# Fitting a minibinder to a plant lipid-transfer protein

The starting design is an 86-residue minibinder that lays a sheet of β-strands across the helices of its target, non-specific lipid-transfer protein 3 from Arabidopsis thaliana.

Target sequence: AISCGTVAGSLAPCATYLSKGGLVPPSCCAGVKTLNSMAKTTPDRQQACRCIQSTAKSISGLNPSLASGLPGKCGVSIPYPISMSTNCNNIK

Starting design: PIPKSVELIVKKDGTAFVLVDGKLYPALPDTGKPIKNGKETLTFFHFNLSPDEELVILINENDKVLHAMLFDDDGGYKVEVRVIRQ

This is the structural model for those sequences.
Amino acid sequence: AISCGTVAGSLAPCATYLSKGGLVPPSCCAGVKTLNSMAKTTPDRQQACRCIQSTAKSISGLNPSLASGLPGKCGVSIPYPISMSTNCNNIK
Amino acid sequence: PIPKSVELIVKKDGTAFVLVDGKLYPALPDTGKPIKNGKETLTFFHFNLSPDEELVILINENDKVLHAMLFDDDGGYKVEVRVIRQ
Repeated sequence: AISCGTVAGSLAPCATYLSKGGLVPPSCCAGVKTLNSMAKTTPDRQQACRCIQSTAKSISGLNPSLASGLPGKCGVSIPYPISMSTNCNNIK
Repeated sequence: PIPKSVELIVKKDGTAFVLVDGKLYPALPDTGKPIKNGKETLTFFHFNLSPDEELVILINENDKVLHAMLFDDDGGYKVEVRVIRQ
């Protein structure tokens, strides 16, 4: 099972980008790719979704548009929208 | 439950501990190493407090806590952290 601590660690290099914009750090994209590769089953993807939402709540000033666009900027294809309104239980 | 006291202790040799309500926990291996992230330097710490509880803390080069979360079976909760360098 995916732990939320591991999810938070993978996304830690993205924190400043998600609040302030600018250039996406390479370490941020590496973390996004690692997280995507860890979520191989439906339960894993659902748990990753919940951990991402929890982590995002802790980022002061998080820009929702930067968060939703981040997978695309890193070249990661995610088959569902990334937002606080996503129902993680509905992810296949 | 949310702890009443969380203190991150970073030693000169780079090892780190967290003191949570009077009990010390070491940082997990492979965490606590500074990473250059553009103009800033970020350090991520990950701690297992119990089989069901983990704590994560992210700081910058000025010891400002950017994020700190406790995760348990019920979810994730923000925690307040005081940073102590030794």

The binder's F44, H46, V56, L58 and F71 cover a helical face made largely of small residues, the target's G5, A8, G9 and A12. Around this patch, binder residues N37, E40 and E54 form hydrogen bonds, while H67, M69 and K78 gather at target S58.

All structures here are predicted, and every verdict on binding is calculated from them, not measured. Each step alters the incumbent, the best design so far, and its swaps are kept only if they improve on it.

## The edge near target S58

Binder M69, on strand 7, rests against target S54 and S58. What does M69I do? It comes out ahead in the prediction and becomes the incumbent. I69 meets target T55 and S58, while binder F71 reaches target S54 and binder K78 gains a hydrogen bond to target S60. Isoleucine suits β-strands and is less flexible than methionine, which may steady this edge.

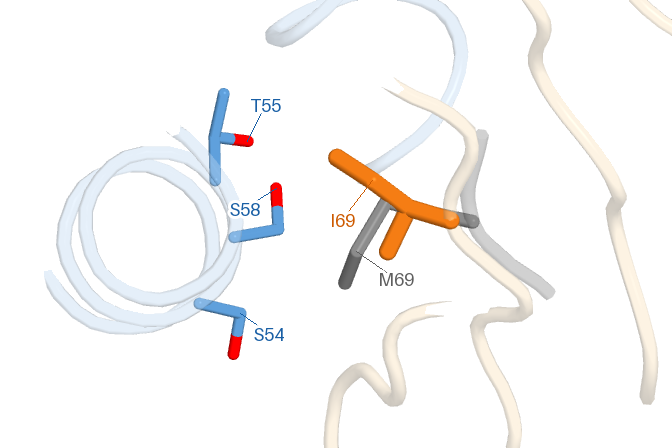
M69I beside target S54, T55 and S58, with the old side chain gray, the new one orange and target residues blue. Dashes in these pictures mark polar contacts in a single prediction; the text counts only contacts that most of the models share.

With binder K78 on strand 8 now bonded to target S60, how does K78L fare? The calculation strongly disfavors it. Leucine lies against target S58 and makes no hydrogen bond. A purely nonpolar side chain may be a poor match for this serine-rich rim.

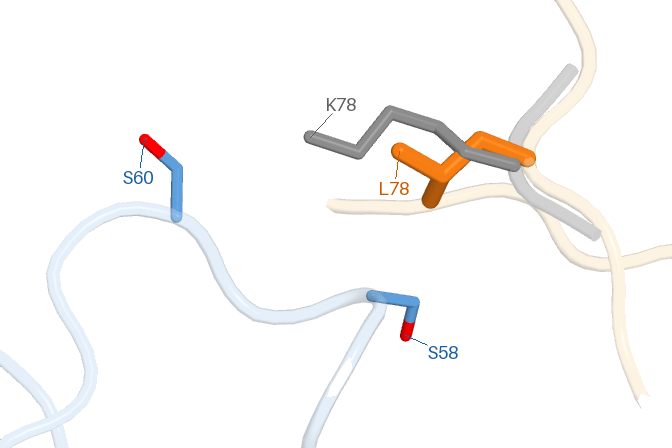
K78L with target S58 and S60.

## Along the target's first helix and its flanks

Binder E40 on strand 5 hydrogen-bonds to target T16, and binder G76 on strand 8 grazes target S54. What follows from combining E40I and G76K? The predicted loss is large, and the binder has no reliable placement. Losing a polar contact or crowding the glycine's position could be responsible, but the pair does not separate them.

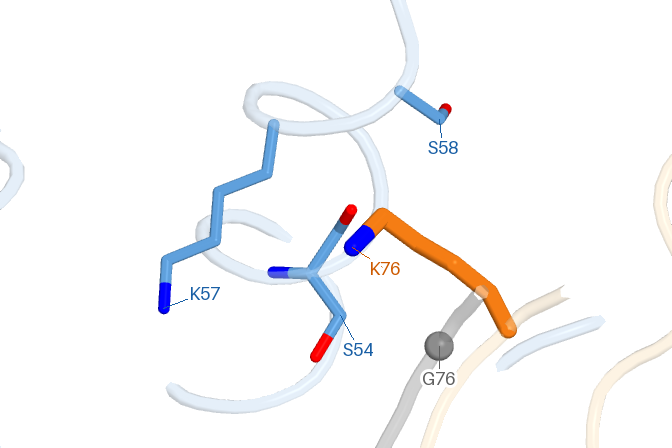
G76K with target S54, K57 and S58.

Binder F44, on strand 5, covers target A8, G9 and A12. What if F44Y adds a hydroxyl? The variant falls far behind in the prediction. Tyrosine bonds to the backbone of target G5 and G9 and still touches G9 and A12, but leaves A8. The new bonds may not repay the cost of burying a polar group in a close fit.

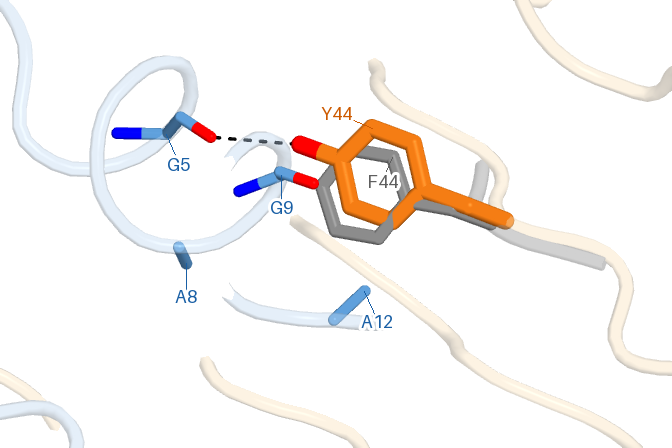
F44Y against target G5, A8, G9 and A12.

Binder E54, on strand 6, hydrogen-bonds to target S3 and the backbone of G5. Does shortening it with E54D matter? It brings a large predicted loss, with no dependable binding arrangement. The start of a helix exposes backbone NH groups that suit a carboxylate, and aspartate probably cannot reach them.

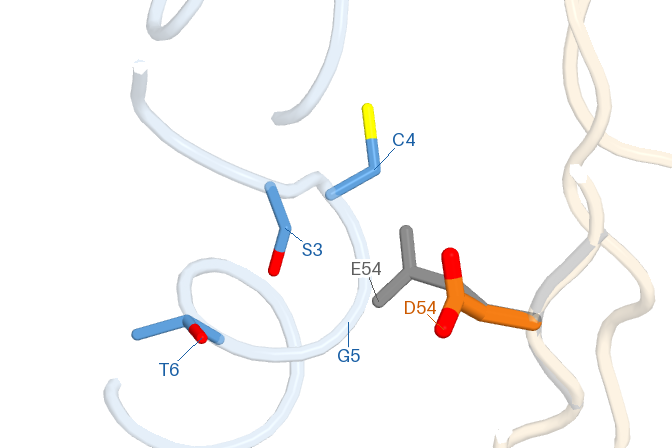
E54D laid onto the earlier design's pose, with target S3, C4, G5 and T6.

Binder L66, on strand 7, only brushes target T16. How does the bulkier L66F compare? It is disfavored by the calculation. The ring reaches target A15 and binder I35 meets target P13, but binder N37 loses target P13 and S27, and binder K78 loses target S60. The ring may shift the binder enough to disturb both rims.

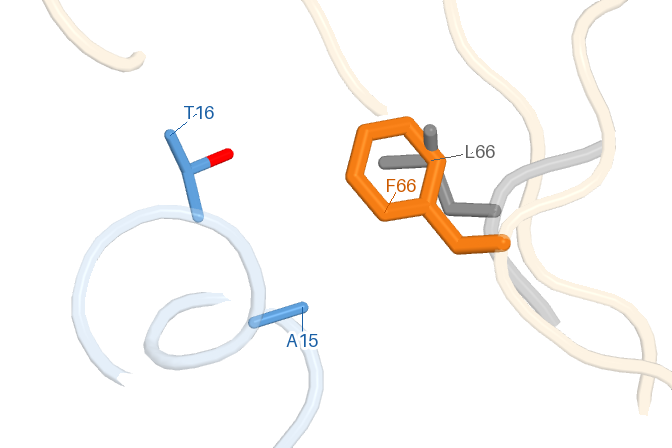
L66F beside target A15 and T16.

What happens when G76L alone gives a side chain to the binder glycine skimming target S54? The design comes out far behind in the prediction. It sits differently, with L76 against target S37, which suggests that the original arrangement has little room here.

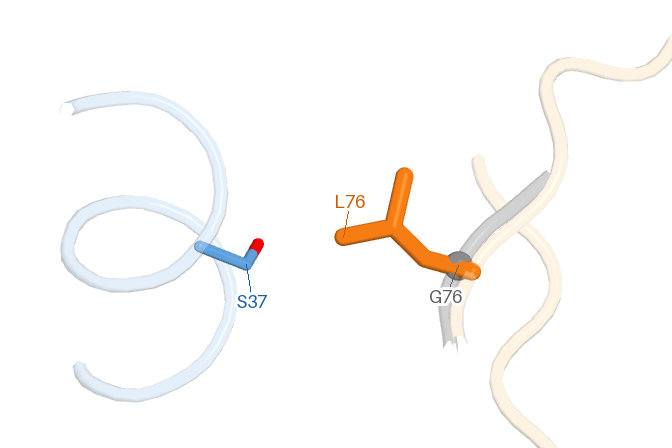
G76L near target S37, with the old binder laid onto the new pose.

Binder V56, on strand 6, lies over target G5. What is the effect of V56Q? The swap is heavily disfavored by the calculation, and the binder's position becomes uncertain. Glycine allows a close approach, so a longer, polar side chain probably fits poorly opposite it.

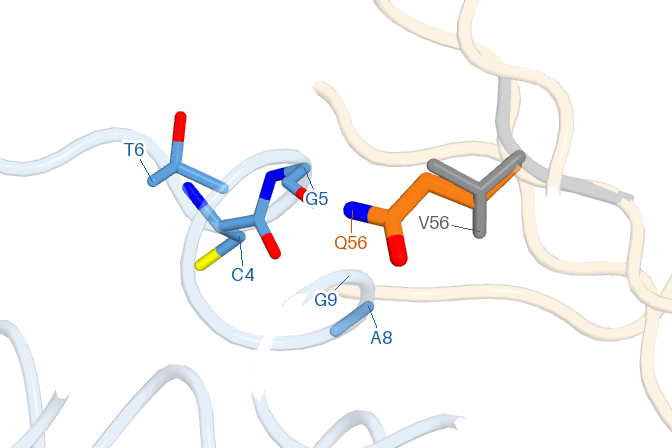
V56Q laid onto the earlier design's pose, with target C4, G5, T6, A8 and G9.

## Strand 4 and a nearby loop

Binder N37 touches target P13 and P25, and hydrogen-bonds to S27 and the P13 backbone. Where does trimming it with N37A lead? To a predicted gain, and a new incumbent. Alanine keeps both proline contacts, binder I35 settles on target P13, and the backbone of binder K36 bonds to target S27. A smaller side chain seems to let the strand itself move closer.

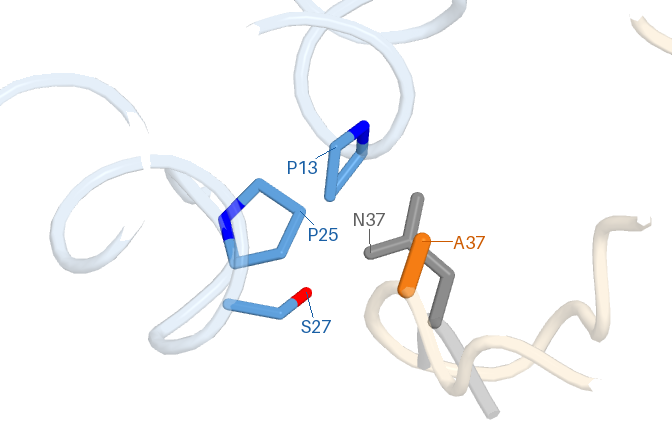
N37A among target P13, P25 and S27.

Binder T31 lies in a loop with no lasting target contact. Does T31S register? The prediction is about level, so threonine stays. Serine is likewise out of contact, which probably explains the tie. Binder F44 loses its contact with target A12, for no evident reason.

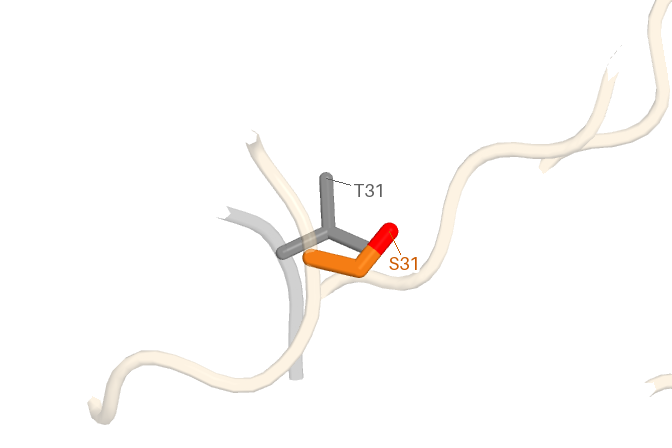
T31S, with no target residue close enough to be drawn.

## Opposite target A12 and T16

Binder L58, on strand 6, presses against target A12. What does trimming do here, with L58A? A large predicted loss follows, and no trustworthy placement emerges. Two facing alanines probably leave a gap that leucine fills.

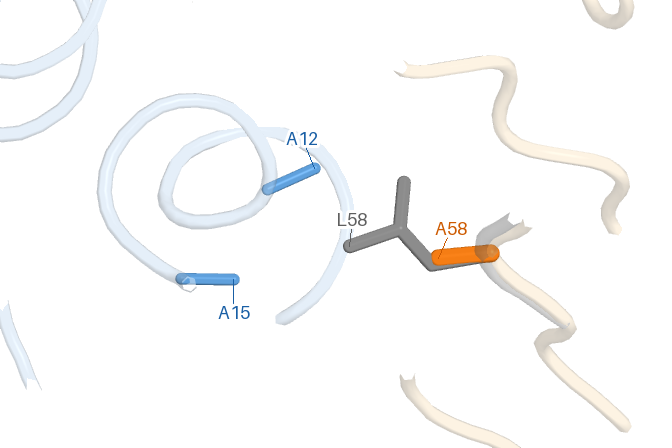
L58A laid onto the earlier design's pose, with target A12 and A15.

Binder E40 both touches and hydrogen-bonds to target T16. What if E40N removes its charge? The calculation has no real preference, and E40 remains. Asparagine keeps the bond, although binder I35 slips off target P13. The charge itself appears dispensable.

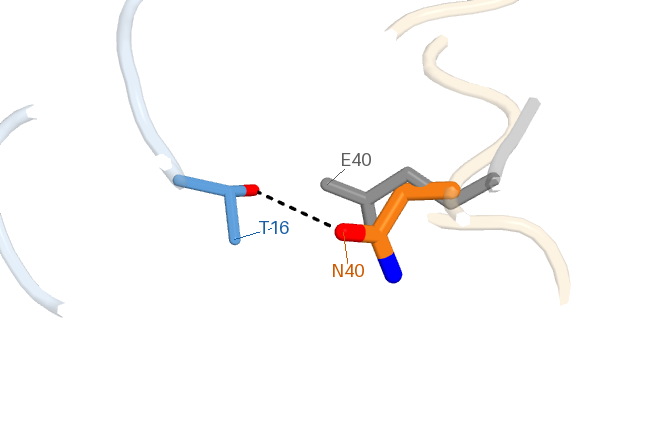
E40N beside target T16.

Back at the binder leucine covering target A12, how does L58M perform? It lands far behind in the prediction. Methionine still touches A12, but binder I35 loses target P13 and binder A37 loses target P25. Leucine's branched shape may seat the sheet in a way that a flexible chain does not.

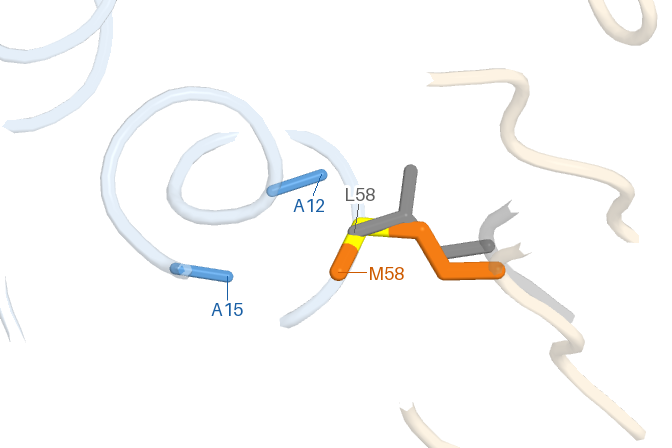
L58M with target A12 and A15.

On strand 5, binder E40 bonds to target T16, while binder L42 lightly touches target A12 and P13. What comes of E40S with L42F? The pair is strongly disfavored by the calculation. Serine keeps the bond and phenylalanine contacts target P13 and A15, so the contacts do not explain the loss, and neither swap can be singled out.

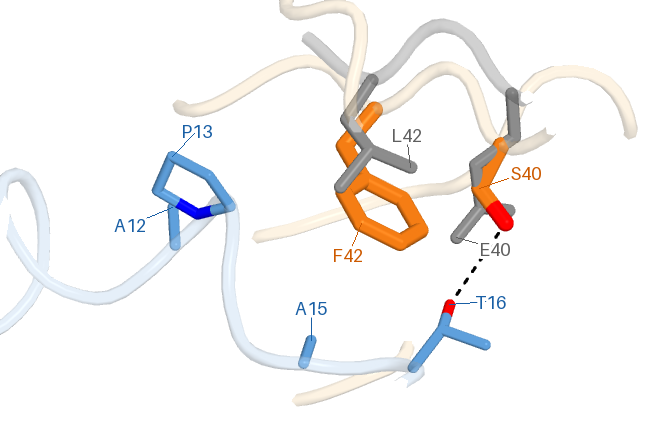
L42F and E40S with target A12, P13, A15 and T16.

## Across strands 6 to 8

Binder E54 bonds to target S3 and the backbone of C4 and G5, and binder I69 leans on target T55 and S58. How do E54H and I69V fare together? They give a large predicted loss. The binder sits differently, with H54 making no consistent contact and V69 just grazing target S37. Given E54D, losing the glutamate is a plausible cause, though valine may contribute.

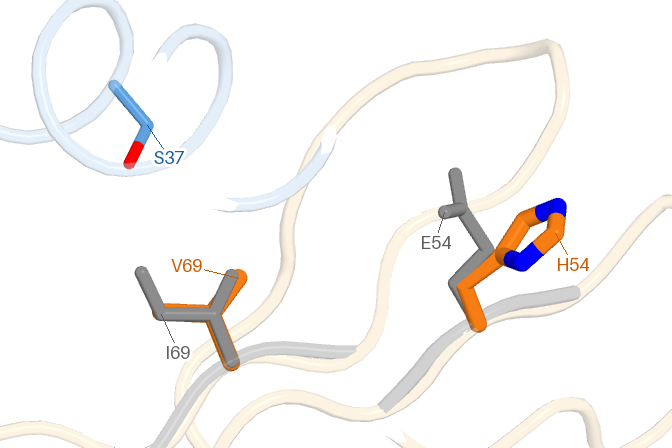
E54H and I69V with target S37, the old binder laid onto the new pose.

On strand 7, binder H67 now touches target I59, while binder L70 has no stable target partner. What do H67F and L70F bring? The pair comes out ahead in the prediction and becomes the incumbent. F67 spans target A8, A12, A15, T55, S58 and I59, F70 stays out of contact, and binder F71 leaves target S54. A nonpolar ring bridging two helices is the likely reason, although neither swap is tested alone.

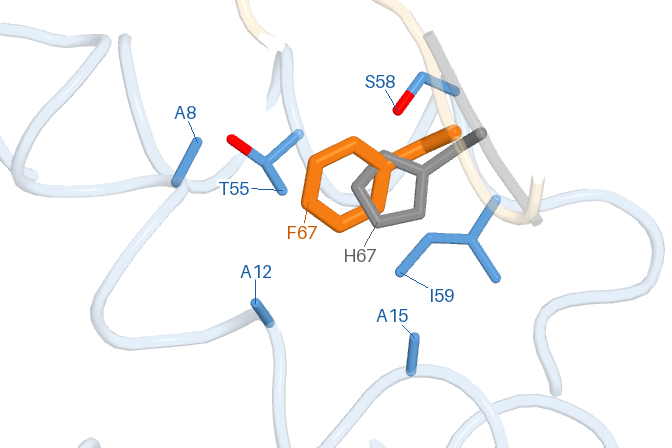
H67F among target A8, A12, A15, T55, S58 and I59.

Binder K78 still bonds to target S60. What does K78H change? The prediction hardly moves, and lysine is retained. Histidine makes no persistent contact, and binder F67 loses target A15. The bond to S60 thus looks optional in this design, hinting that K78L suffers from leucine's character, though the two swaps have different backgrounds.

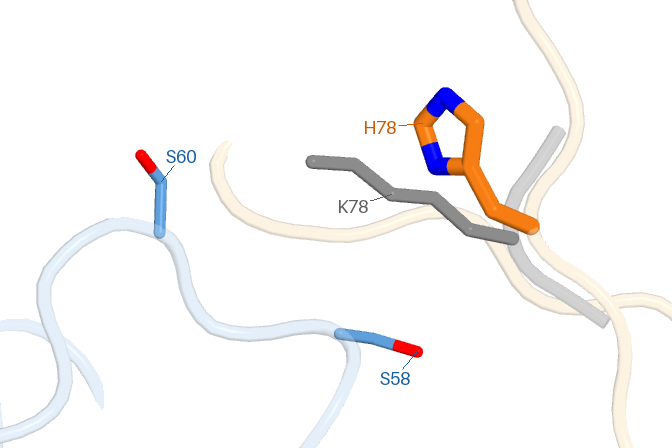
K78H with target S58 and S60.

## The whole interface

The best design carries N37A, H67F, M69I and L70F. It comes out far ahead of the start in the prediction, with a confidently modelled interface.

Final design: PIPKSVELIVKKDGTAFVLVDGKLYPALPDTGKPIKAGKETLTFFHFNLSPDEELVILINENDKVLFAIFFDDDGGYKVEVRVIRQ

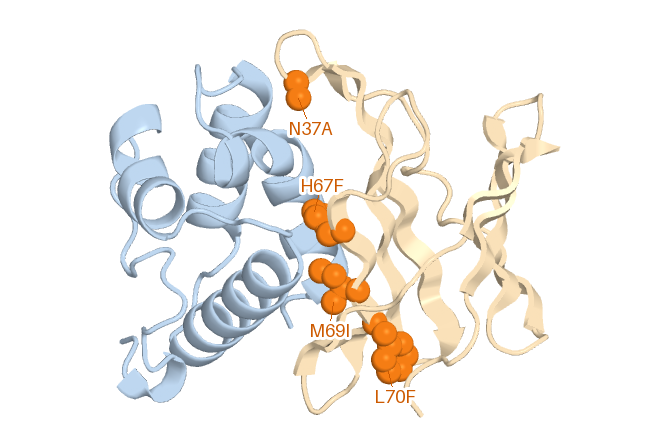
The final complex, with the target pale blue, the binder pale orange and side chains that differ from the start as orange spheres.

Against this target, the predictions favor a closely fitted nonpolar surface over the small residues of the first helix, supplied by binder F44, V56, L58 and F71. They also favor a full-length glutamate at binder position 54 to meet that helix's start, a small residue at 37 beside the target's prolines, isoleucine at 69 and probably phenylalanine at 67 between the helices. Binder positions 40 and 78 each tolerate a polar alternative, asparagine and histidine respectively.

The calculations argue against adding polar groups at binder positions 44 and 56, shortening E54, shrinking or reshaping L58, adding bulk at 66 or 76, and placing leucine at 78.